Designing an antibody against a Streptomycetaceae thiol-disulfide oxidoreductase

How can an antibody grip a surface where acidic and basic side chains sit among hydrophobic patches and exposed backbone? Any polar group it covers gives up water and needs a new partner. That is the problem posed by this site on a thiol-disulfide oxidoreductase from Streptomycetaceae.

Target sequence: MSEPVIVFDGTCGFCRTTVMHLARSRRLRLSGRLRAYQAVDLAIYGLTEQDARERMWLMHDGHLQGGAQAFAAWFATGSPVARRIGRALTLPGVRQVAEATYRLIARNRHRIPGPWEHTCAI

Starting antibody Fv: VH: EVKLQESGPSLVKPSQTLSLTCSVTGDSVTGFRWSWIRQFPGNRLEYMGFVRDEDDTGYNPSLKSRISITRDTSKNQYYLDLNSVTTEDTAVYYCANPIRDYWGQGTTVTVSS VL: DIELTQSPATLSVTPGNSVSISCRASQSLQYSNGKNDLFWYQQKSHESPRLLIKYATTLESGIPSRFSGSGSGTDFTLSINSVETEDLAVYFCQQAYIRLFTFGGGTKLEIK

Computed backbone of the complex, before any changes:
């Protein structure tokens, strides 16, 4: 079936660095295409630029998931370790904490210090 | 093929609550933005609001104190509740995801005593 | 809140001639990558709206090529080249720049 598509904010250094590190992880072995939201027709996914700027999205087999649940779904594509992490993120209680944590980080991502200016723009 | 179908009463008395259901087939309501849009006599369209997940809603400020949009993922349905209606709420009500070009047939709701 | 002003409100045309419909936004709809979050819809009598144009200029699949969109920022135009009788409808612009969408007031196209 179709390959998962991960839609992220390509102009956000923190966001770009995070998805690139996860995608290159030899332990996680995640699958899927990484697409900066700036380079895709978001209407195909029913997303606005604001939606894509506010959180990461994953599209797979007609299902759209955002935020922490997008990470859970992405991890489900990977190694046994990754799949365990993904399943854990969907558990009641954990899901709510993960989503709350995700929102906090996403709102403050521009304040997170790091070497973001050294990451190549896509 | 994705289909949206509105259901609910066609006549509502002033001061009552208008409750409509949108049934979605061919796609999941999970993750996607699902909207209510109404069309007044004279063709003017008004975007009423949307629901995505339970924590992610947005409402037209002119309706904010009266409107609630909710969903039930197990039934693949989402709902409109509009409180304290007046004759000015008489309109055709659409459930929709307009940027994906999904529209229901529309249901006419008349507010009259 | 983003206000969209459409003009004219009504337009009469003879089949075969071309028309243009204007939509003006109260603020820029142009996003970070140059895209404009402006959409055009057609609504025929007794039907639901139908999407014509995405992102101000992109023709939706299945829409005749006589329809086109142009403009950027705050000023947008829907053009119909060589109007046909089946184009009798009301046309709406809609912004998706912010989470709360808004529609223009509509333009009724009449065929003489």
């Amino acid at each position: 079936m179709s390959e998962p598509v991960i839609v992220f904010d390509g102009t956000c250094g923190f966001c770009r660095t995070t998805v690139m590190h996860l995608a290159r992880s030899r332990r996680l072995r995640l699958s899927g295409r990484l697409r900066a939201y700036q380079a895709v027709d978001l209407a195909i996914y029913g997303l606005t630029e604001q939606d894509a700027r506010e959180r990461m999205w994953l599209m797979h087999d007609g299902h759209l998931q955002g935020g922490a649940q997008a990470f859970a779904a992405w991890f489900a594509t990977g190694s046994p370790v990754a799949r365990r992490i993904g399943r854990a993120l969907t558990l009641p209680g954990v899901r709510q904490v993960a989503e709350a944590t995700y929102r906090l980080i996403a709102r403050n991502r521009h304040r997170i210090p790091g070497p973001w200016e050294h990451t190549c723009a896509i | 093929e994705v289909k949206l179908q509105e259901s609910g009463p066609s006549l509502v008395k002033p001061s009552q609550t208008l409750s409509l259901t949108c049934s979605v087939t061919g796609d999941s309501v999970t993750g996607f933005r699902w909207s209510w849009i109404r069309q007044f006599p004279g063709n003017r369209l008004e975007y009423m609001g949307f629901v995505r997940d339970e924590d992610d809603t947005g409402y037209n400020p002119s309706l904010k104190s009266r409107i609630s949009i909710t969903r039930d993922t197990s039934k693949n349905q989402y709902y409109l509740d509009l409180n304290s209606v007046t004759t000015e709420d008489t309109a055709v009500y659409y459930c929709a995801n307009p940027i994906r070009d999904y529209w229901g047939q529309g249901t006419t709701v008349t507010v009259s005593s | 809140d983003i206000e969209l002003t459409q003009s004219p409100a009504t337009l009469s045309v003879t089949p075969g001639n071309s028309v243009s419909i204007s939509c003006r936004a109260s603020q820029s709809l142009q996003y970070s990558n140059g895209k404009n979050d402006l959409f055009w819809y057609q609504q025929k009598s007794h039907e639901s709206p139908r999407l014509l144009i995405k992102y101000a200029t992109t023709l939706e699949s299945g829409i005749p090529s006589r329809f086109s969109g142009s403009g950027s920022g705050t000023d947008f135009t829907l053009s119909i080249n060589s109007v046909e009788t089946e184009d009798l409808a009301v046309y709406f612009c809609q912004q998706a720049y912010i989470r709360l969408f808004t529609f223009g007031g509509g333009t009724k196209l009449e065929i003489k």

Residues are numbered sequentially along each chain. Antibody residues are marked VH or VL, and all others belong to the target. The structures and outcomes here come from a structure prediction model, so real binding may differ. Each trial starts from the running best, initially the sequence above.

What happens when VH F32V in CDR-H1, VH I99Y in CDR-H3 and VL Y31K in CDR-L1 are made together?

Result: Predicted affinity is about unchanged, and the running best stays. VH F32 rested against Y45, M59 and L64, whereas valine finds no steady partner. The tyrosine at VH 99 trades L47 for A43 and keeps G46. The lysine at VL 31 still lies against E49 but lacks the hydrogen bond to R53. VL K54 also loses its salt bridge to D41, and VL Y55 its bond to the A43 backbone. Gains and losses may cancel, but they cannot be separated here.

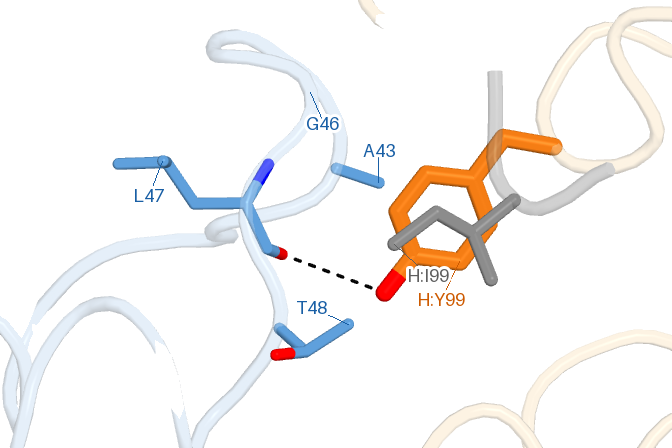
VH I99Y with A43, G46, L47 and T48, showing the old side chain in gray, the new one in orange and the target in blue. Throughout, dashed lines are the polar contacts of just the one model drawn; the text counts only contacts that most of the models share.

What does VL S32G do in CDR-L1?

Result: Predicted affinity decreases. The serine only grazes Y37 and Q38, yet with glycine the antibody cannot be placed confidently. Such light contact explains little, though glycine may make the loop too flexible.

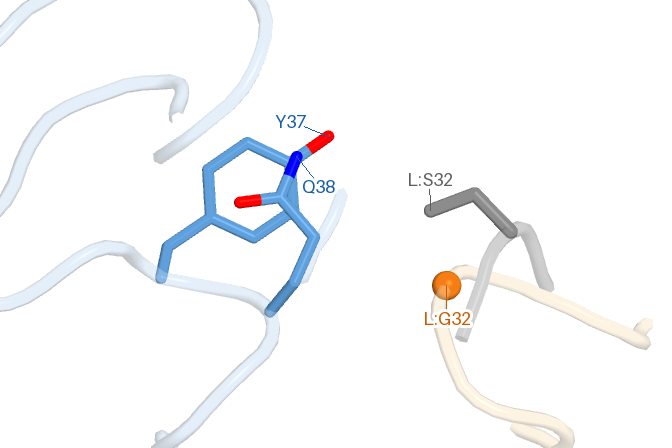
VL S32G with Y37 and Q38.

How does the neighbouring VL Y31L fare?

Result: It decreases predicted affinity. Tyrosine lay against E49 and hydrogen-bonded to R53, while the leucine variant has no reliable pose. Since lysine was tolerated in a combination, the position may prefer a long side chain with a polar tip.

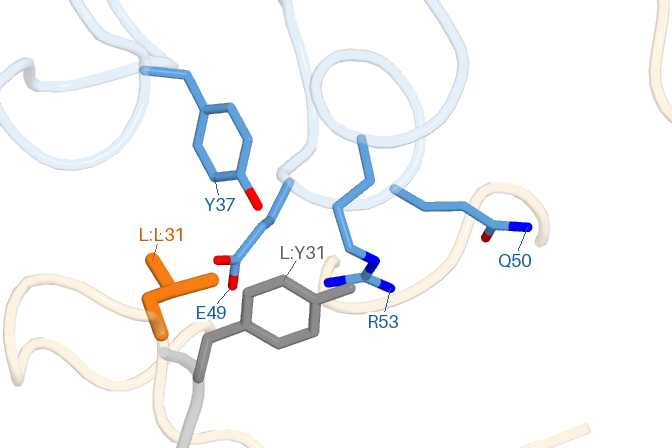
VL Y31L with Y37, E49, Q50 and R53.

What follows from a charge reversal in the framework, VL K54E?

Result: Predicted affinity decreases sharply. Lysine formed a salt bridge with D41, and the variant's placement is uncertain. Glutamate would set one carboxylate against another, probably adding repulsion to the lost attraction.

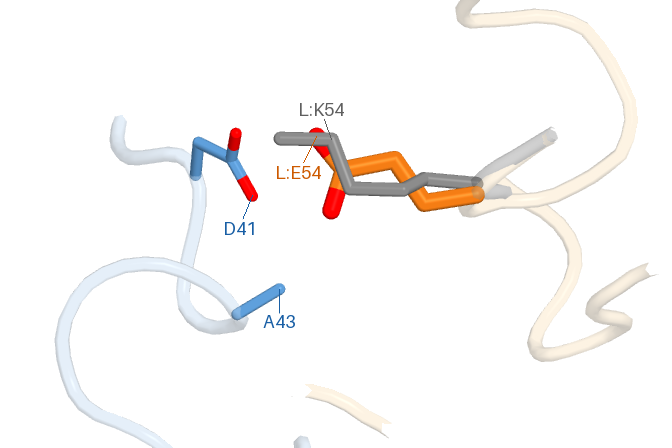
VL K54E laid onto the earlier pose, with D41 and A43.

And what about VL K54H at the same position?

Result: Predicted affinity decreases, though less severely, and again no dependable pose emerges. Histidine is shorter than lysine and mostly neutral, so it likely neither pairs well with D41 nor repels it.

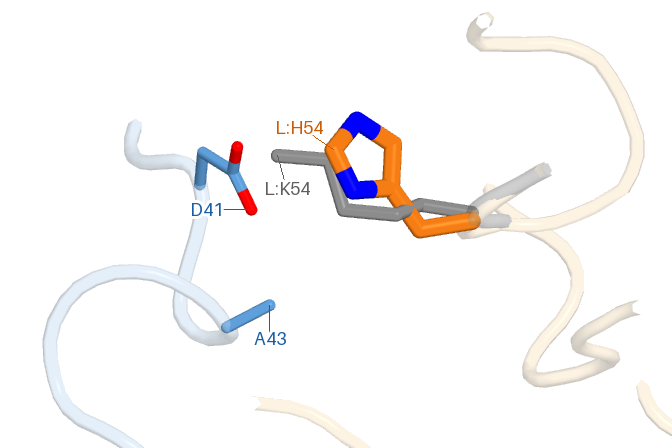
VL K54H laid onto the earlier pose, with D41 and A43.

What is the effect of VL Y55S in CDR-L2?

Result: There is a decrease in predicted affinity. Tyrosine covered A43 and hydrogen-bonded to the backbone of L42 and A43. The variant has no clear placement. Serine keeps a hydroxyl but probably cannot carry it far enough to reach that backbone.

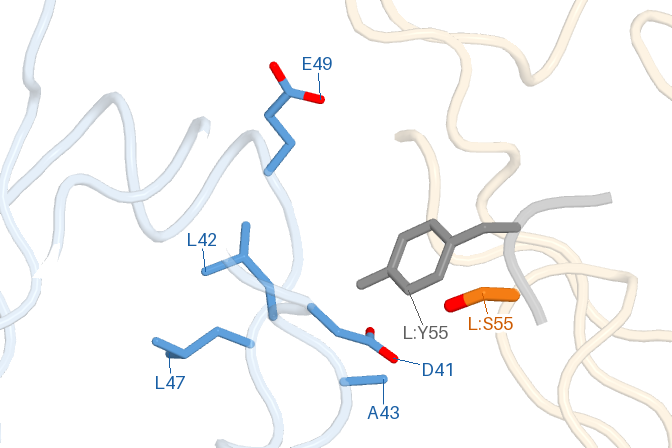
VL Y55S with D41, L42, A43, L47 and E49.

How does the design respond to VH D27R in CDR-H1?

Result: Predicted affinity holds roughly steady. Aspartate merely brushed G62, whereas arginine hydrogen-bonds to its backbone, and VH R100 gains contact with I44. A bond at the exposed rim may be worth little more than the water it replaces. The starting design remains the running best.

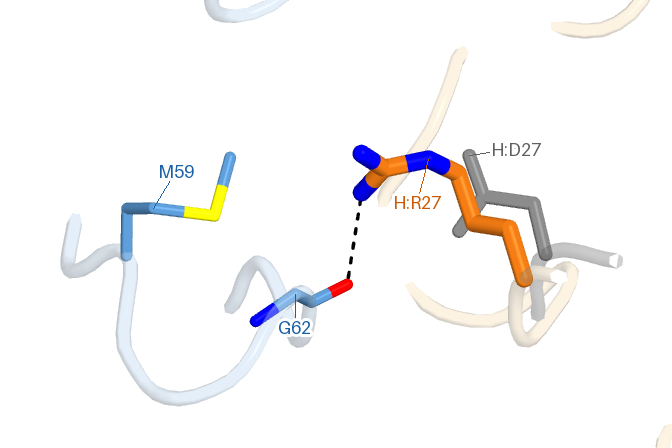
VH D27R with M59 and G62.

What comes of VH I99L in CDR-H3?

Result: Predicted affinity increases, and the mutation is carried forward. Isoleucine sat against G46 and L47, while leucine sits against A43 and G46. The two are equal in size, so the gain probably comes from shape, with leucine branching farther from the backbone. Tyrosine reached the same pair earlier, but its companion mutations obscured its effect.

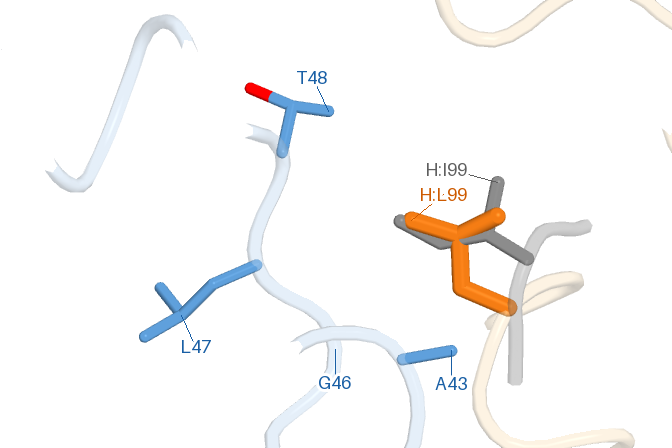
VH I99L with A43, G46, L47 and T48.

What if VH S28R in CDR-H1 is combined with VH D53K and VH D55N in CDR-H2?

Result: A large decrease in predicted affinity follows, with no trustworthy pose. VH S28 skimmed G62 and H63, VH D55 skimmed R103, and VH D53 had no steady contact. Together the mutations add considerable positive charge, which may suit the nearby target arginines poorly, but none can be blamed alone.

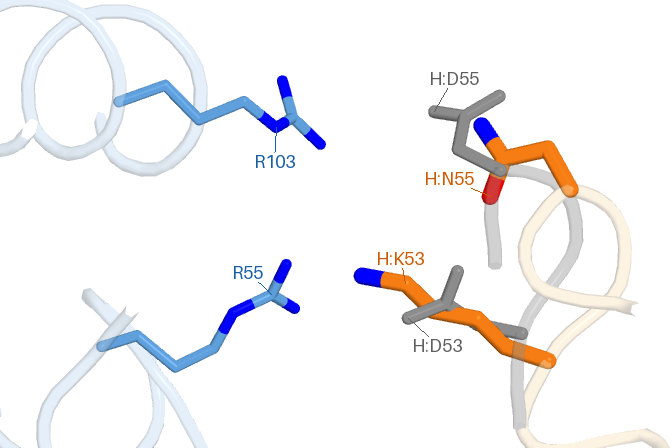
VH D53K and VH D55N with R55 and R103.

Back in CDR-L1, what does VL Y31E do?

Result: Predicted affinity decreases steeply. Glutamate lies against E49 as tyrosine did, but now two negative charges meet. VH F32 also shifts from H63 to Y45. Repulsion is the likely cause, consistent with the milder outcomes for leucine and lysine.

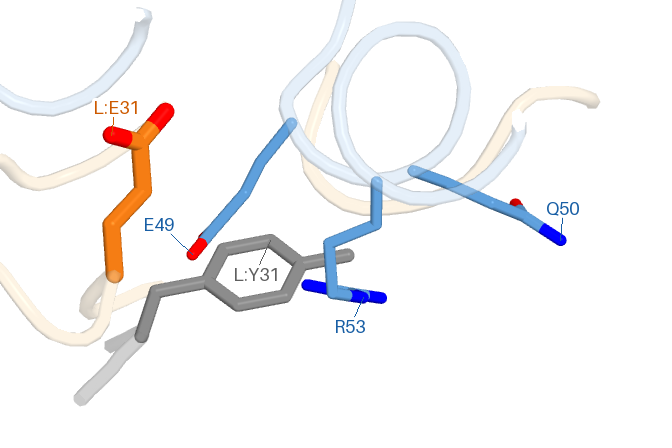
VL Y31E with E49, Q50 and R53.

How does VH D53A in CDR-H2 turn out on its own?

Result: It brings a large decrease in predicted affinity. Aspartate had no steady partner, while alanine touches W57, and VH R52 gains a salt bridge to E54. However, VH F32 loses H63, VH L99 loses G46 and VH R100 loses Y45. The aspartate may support the loop shape or charge balance, which would also fit the earlier combination containing VH D53K.

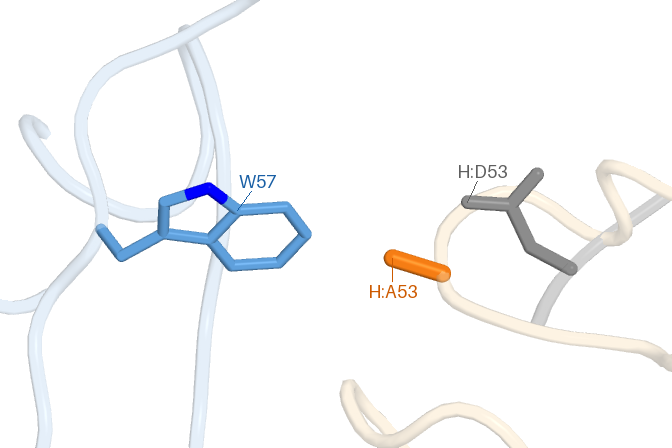
VH D53A with W57, the old binder laid onto the new pose.

What happens with VL Y97D in CDR-L3?

Result: Predicted affinity decreases greatly, and the pose becomes uncertain. Tyrosine made only glancing contact with Q50, too little to explain this. An added acid may be unwelcome near the stretch bearing E49 and D51, or the ring may support its own loop.

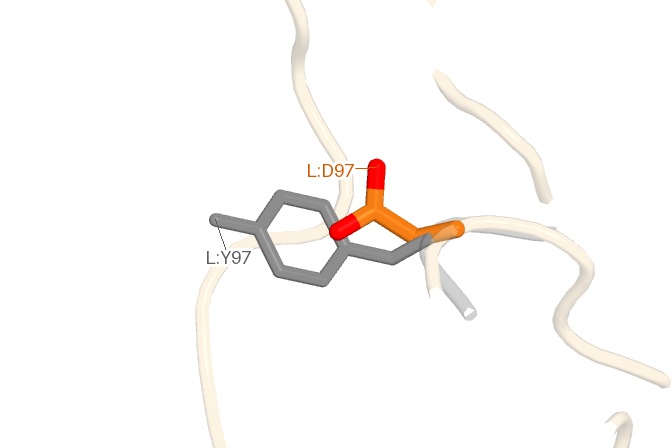
VL Y97D, with no target residue close enough to be drawn.

Further along CDR-L3, what does VL F101L bring?

Result: Predicted affinity increases, and this mutation joins VH I99L in the running best. Phenylalanine pressed on T48, which leucine hardly reaches. Meanwhile VH G31 and VH R52 gain hydrogen bonds to the L64 backbone, and VH D55 pairs with R95. VH F32 gives up H63 and L64, and VH R52 leaves W57. The smaller side chain seems to let the antibody settle differently, with the benefit appearing in VH.

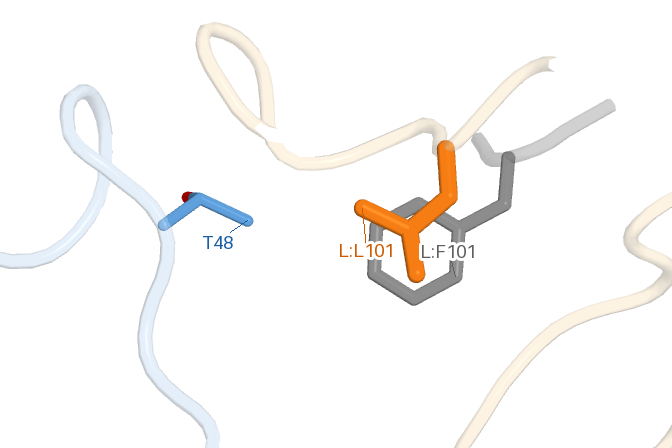
VL F101L with T48.

What is the joint effect of VH R100L in CDR-H3 with VL A96S and VL Y97L in CDR-L3?

Result: Predicted affinity decreases markedly, with no credible placement. In the running best, VH R100 lies against I44 and G46 and hydrogen-bonds to the I44 backbone, which a leucine side chain cannot do. VL A96 and VL Y97 bond backbone to backbone with E49 and Q50, respectively, and the tyrosine also covers E49. Any of the three could be responsible, although both trials replacing VL Y97 fare poorly.

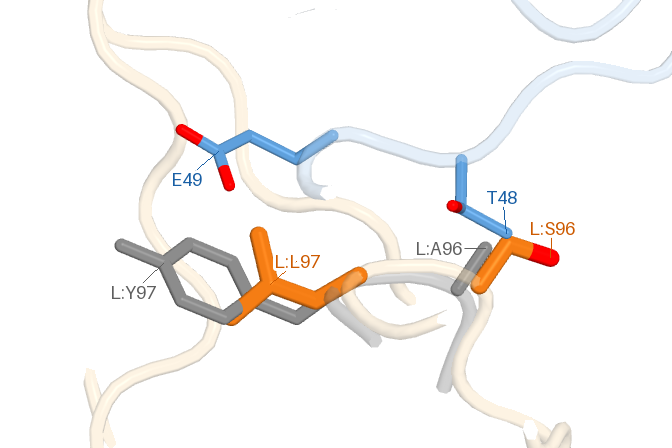
VL Y97L and VL A96S laid onto the earlier pose, with T48 and E49.

What do VH V29I and VH F32N in CDR-H1 do alongside VH D56E in CDR-H2?

Result: Predicted affinity increases, and all three are kept. VH 29 has no steady contact before or after. VH F32 lay on Y45, M59 and G62, whereas asparagine hydrogen-bonds to the backbone of I44 and G46. VH D56 only brushed W57, while the longer glutamate forms a salt bridge with R55. VH T30 and VH G31 now bond to the G62 backbone, and VH T30 touches H63. The recently gained bonds to L64 and the pairing of VH D55 with R95 disappear. The new polar contacts plausibly outweigh the losses, but no single mutation can take the credit.

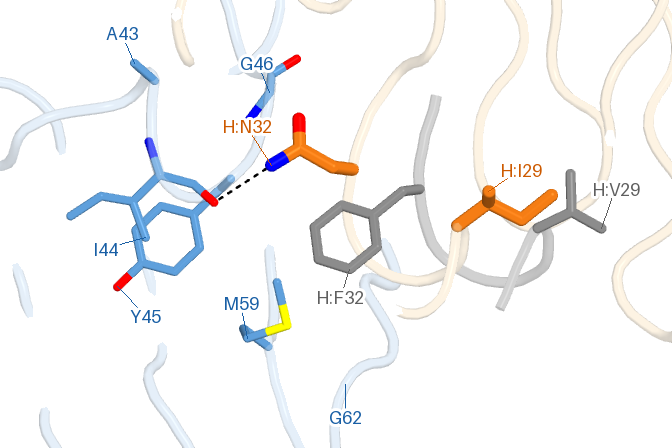
VH F32N and VH V29I with A43, I44, Y45, G46, M59 and G62.

The overall best carries VH V29I, F32N, D56E and I99L with VL F101L. Its interface is modelled confidently, and its predicted affinity is far higher than at the start.

Final sequence: VH: EVKLQESGPSLVKPSQTLSLTCSVTGDSITGNRWSWIRQFPGNRLEYMGFVRDEDETGYNPSLKSRISITRDTSKNQYYLDLNSVTTEDTAVYYCANPLRDYWGQGTTVTVSS VL: DIELTQSPATLSVTPGNSVSISCRASQSLQYSNGKNDLFWYQQKSHESPRLLIKYATTLESGIPSRFSGSGSGTDFTLSINSVETEDLAVYFCQQAYIRLLTFGGGTKLEIK

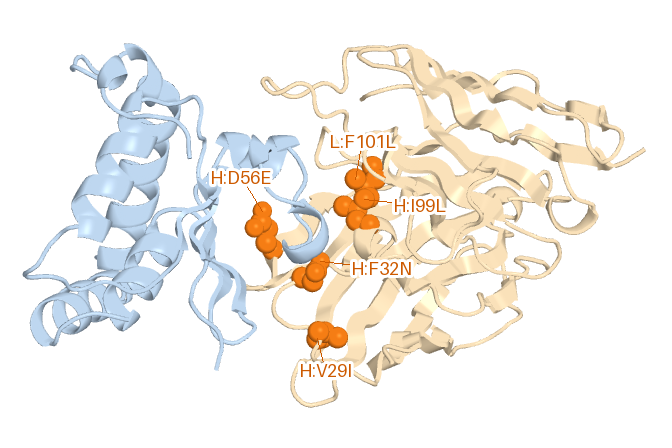
The whole final complex, with the target pale blue, the antibody pale orange and the mutated side chains as orange spheres.

So what does this target want? The predictions favor positive charges facing its acids: VL K54 at D41, VH R33 and VH R52 at D51, and VL R99 at D51 and E54. In the best design, its arginines R95 and R55 are met by VH E54 and VH E56.

They also favor hydrogen-bond partners for its exposed backbone. VL N33, VL K35 and VL Y55 serve Q38, V40 and L42, VH N32 serves I44 and G46, and VH T30, VH G31 and VH D53 serve G62 and L64. The backbone of VL A96 and VL Y97 pairs with that of E49 and Q50. For packing, the preferred residues are leucine at VH 99 against A43, tyrosines at VL 31 and VL 97 against E49, and leucine rather than phenylalanine at VL 101.

The predictions disfavor acids at VL 31, VL 54 and VL 97, and a short side chain at VL 55. They also caution against trimming VL S32 or VH D53, which matter even when they make little contact with the target.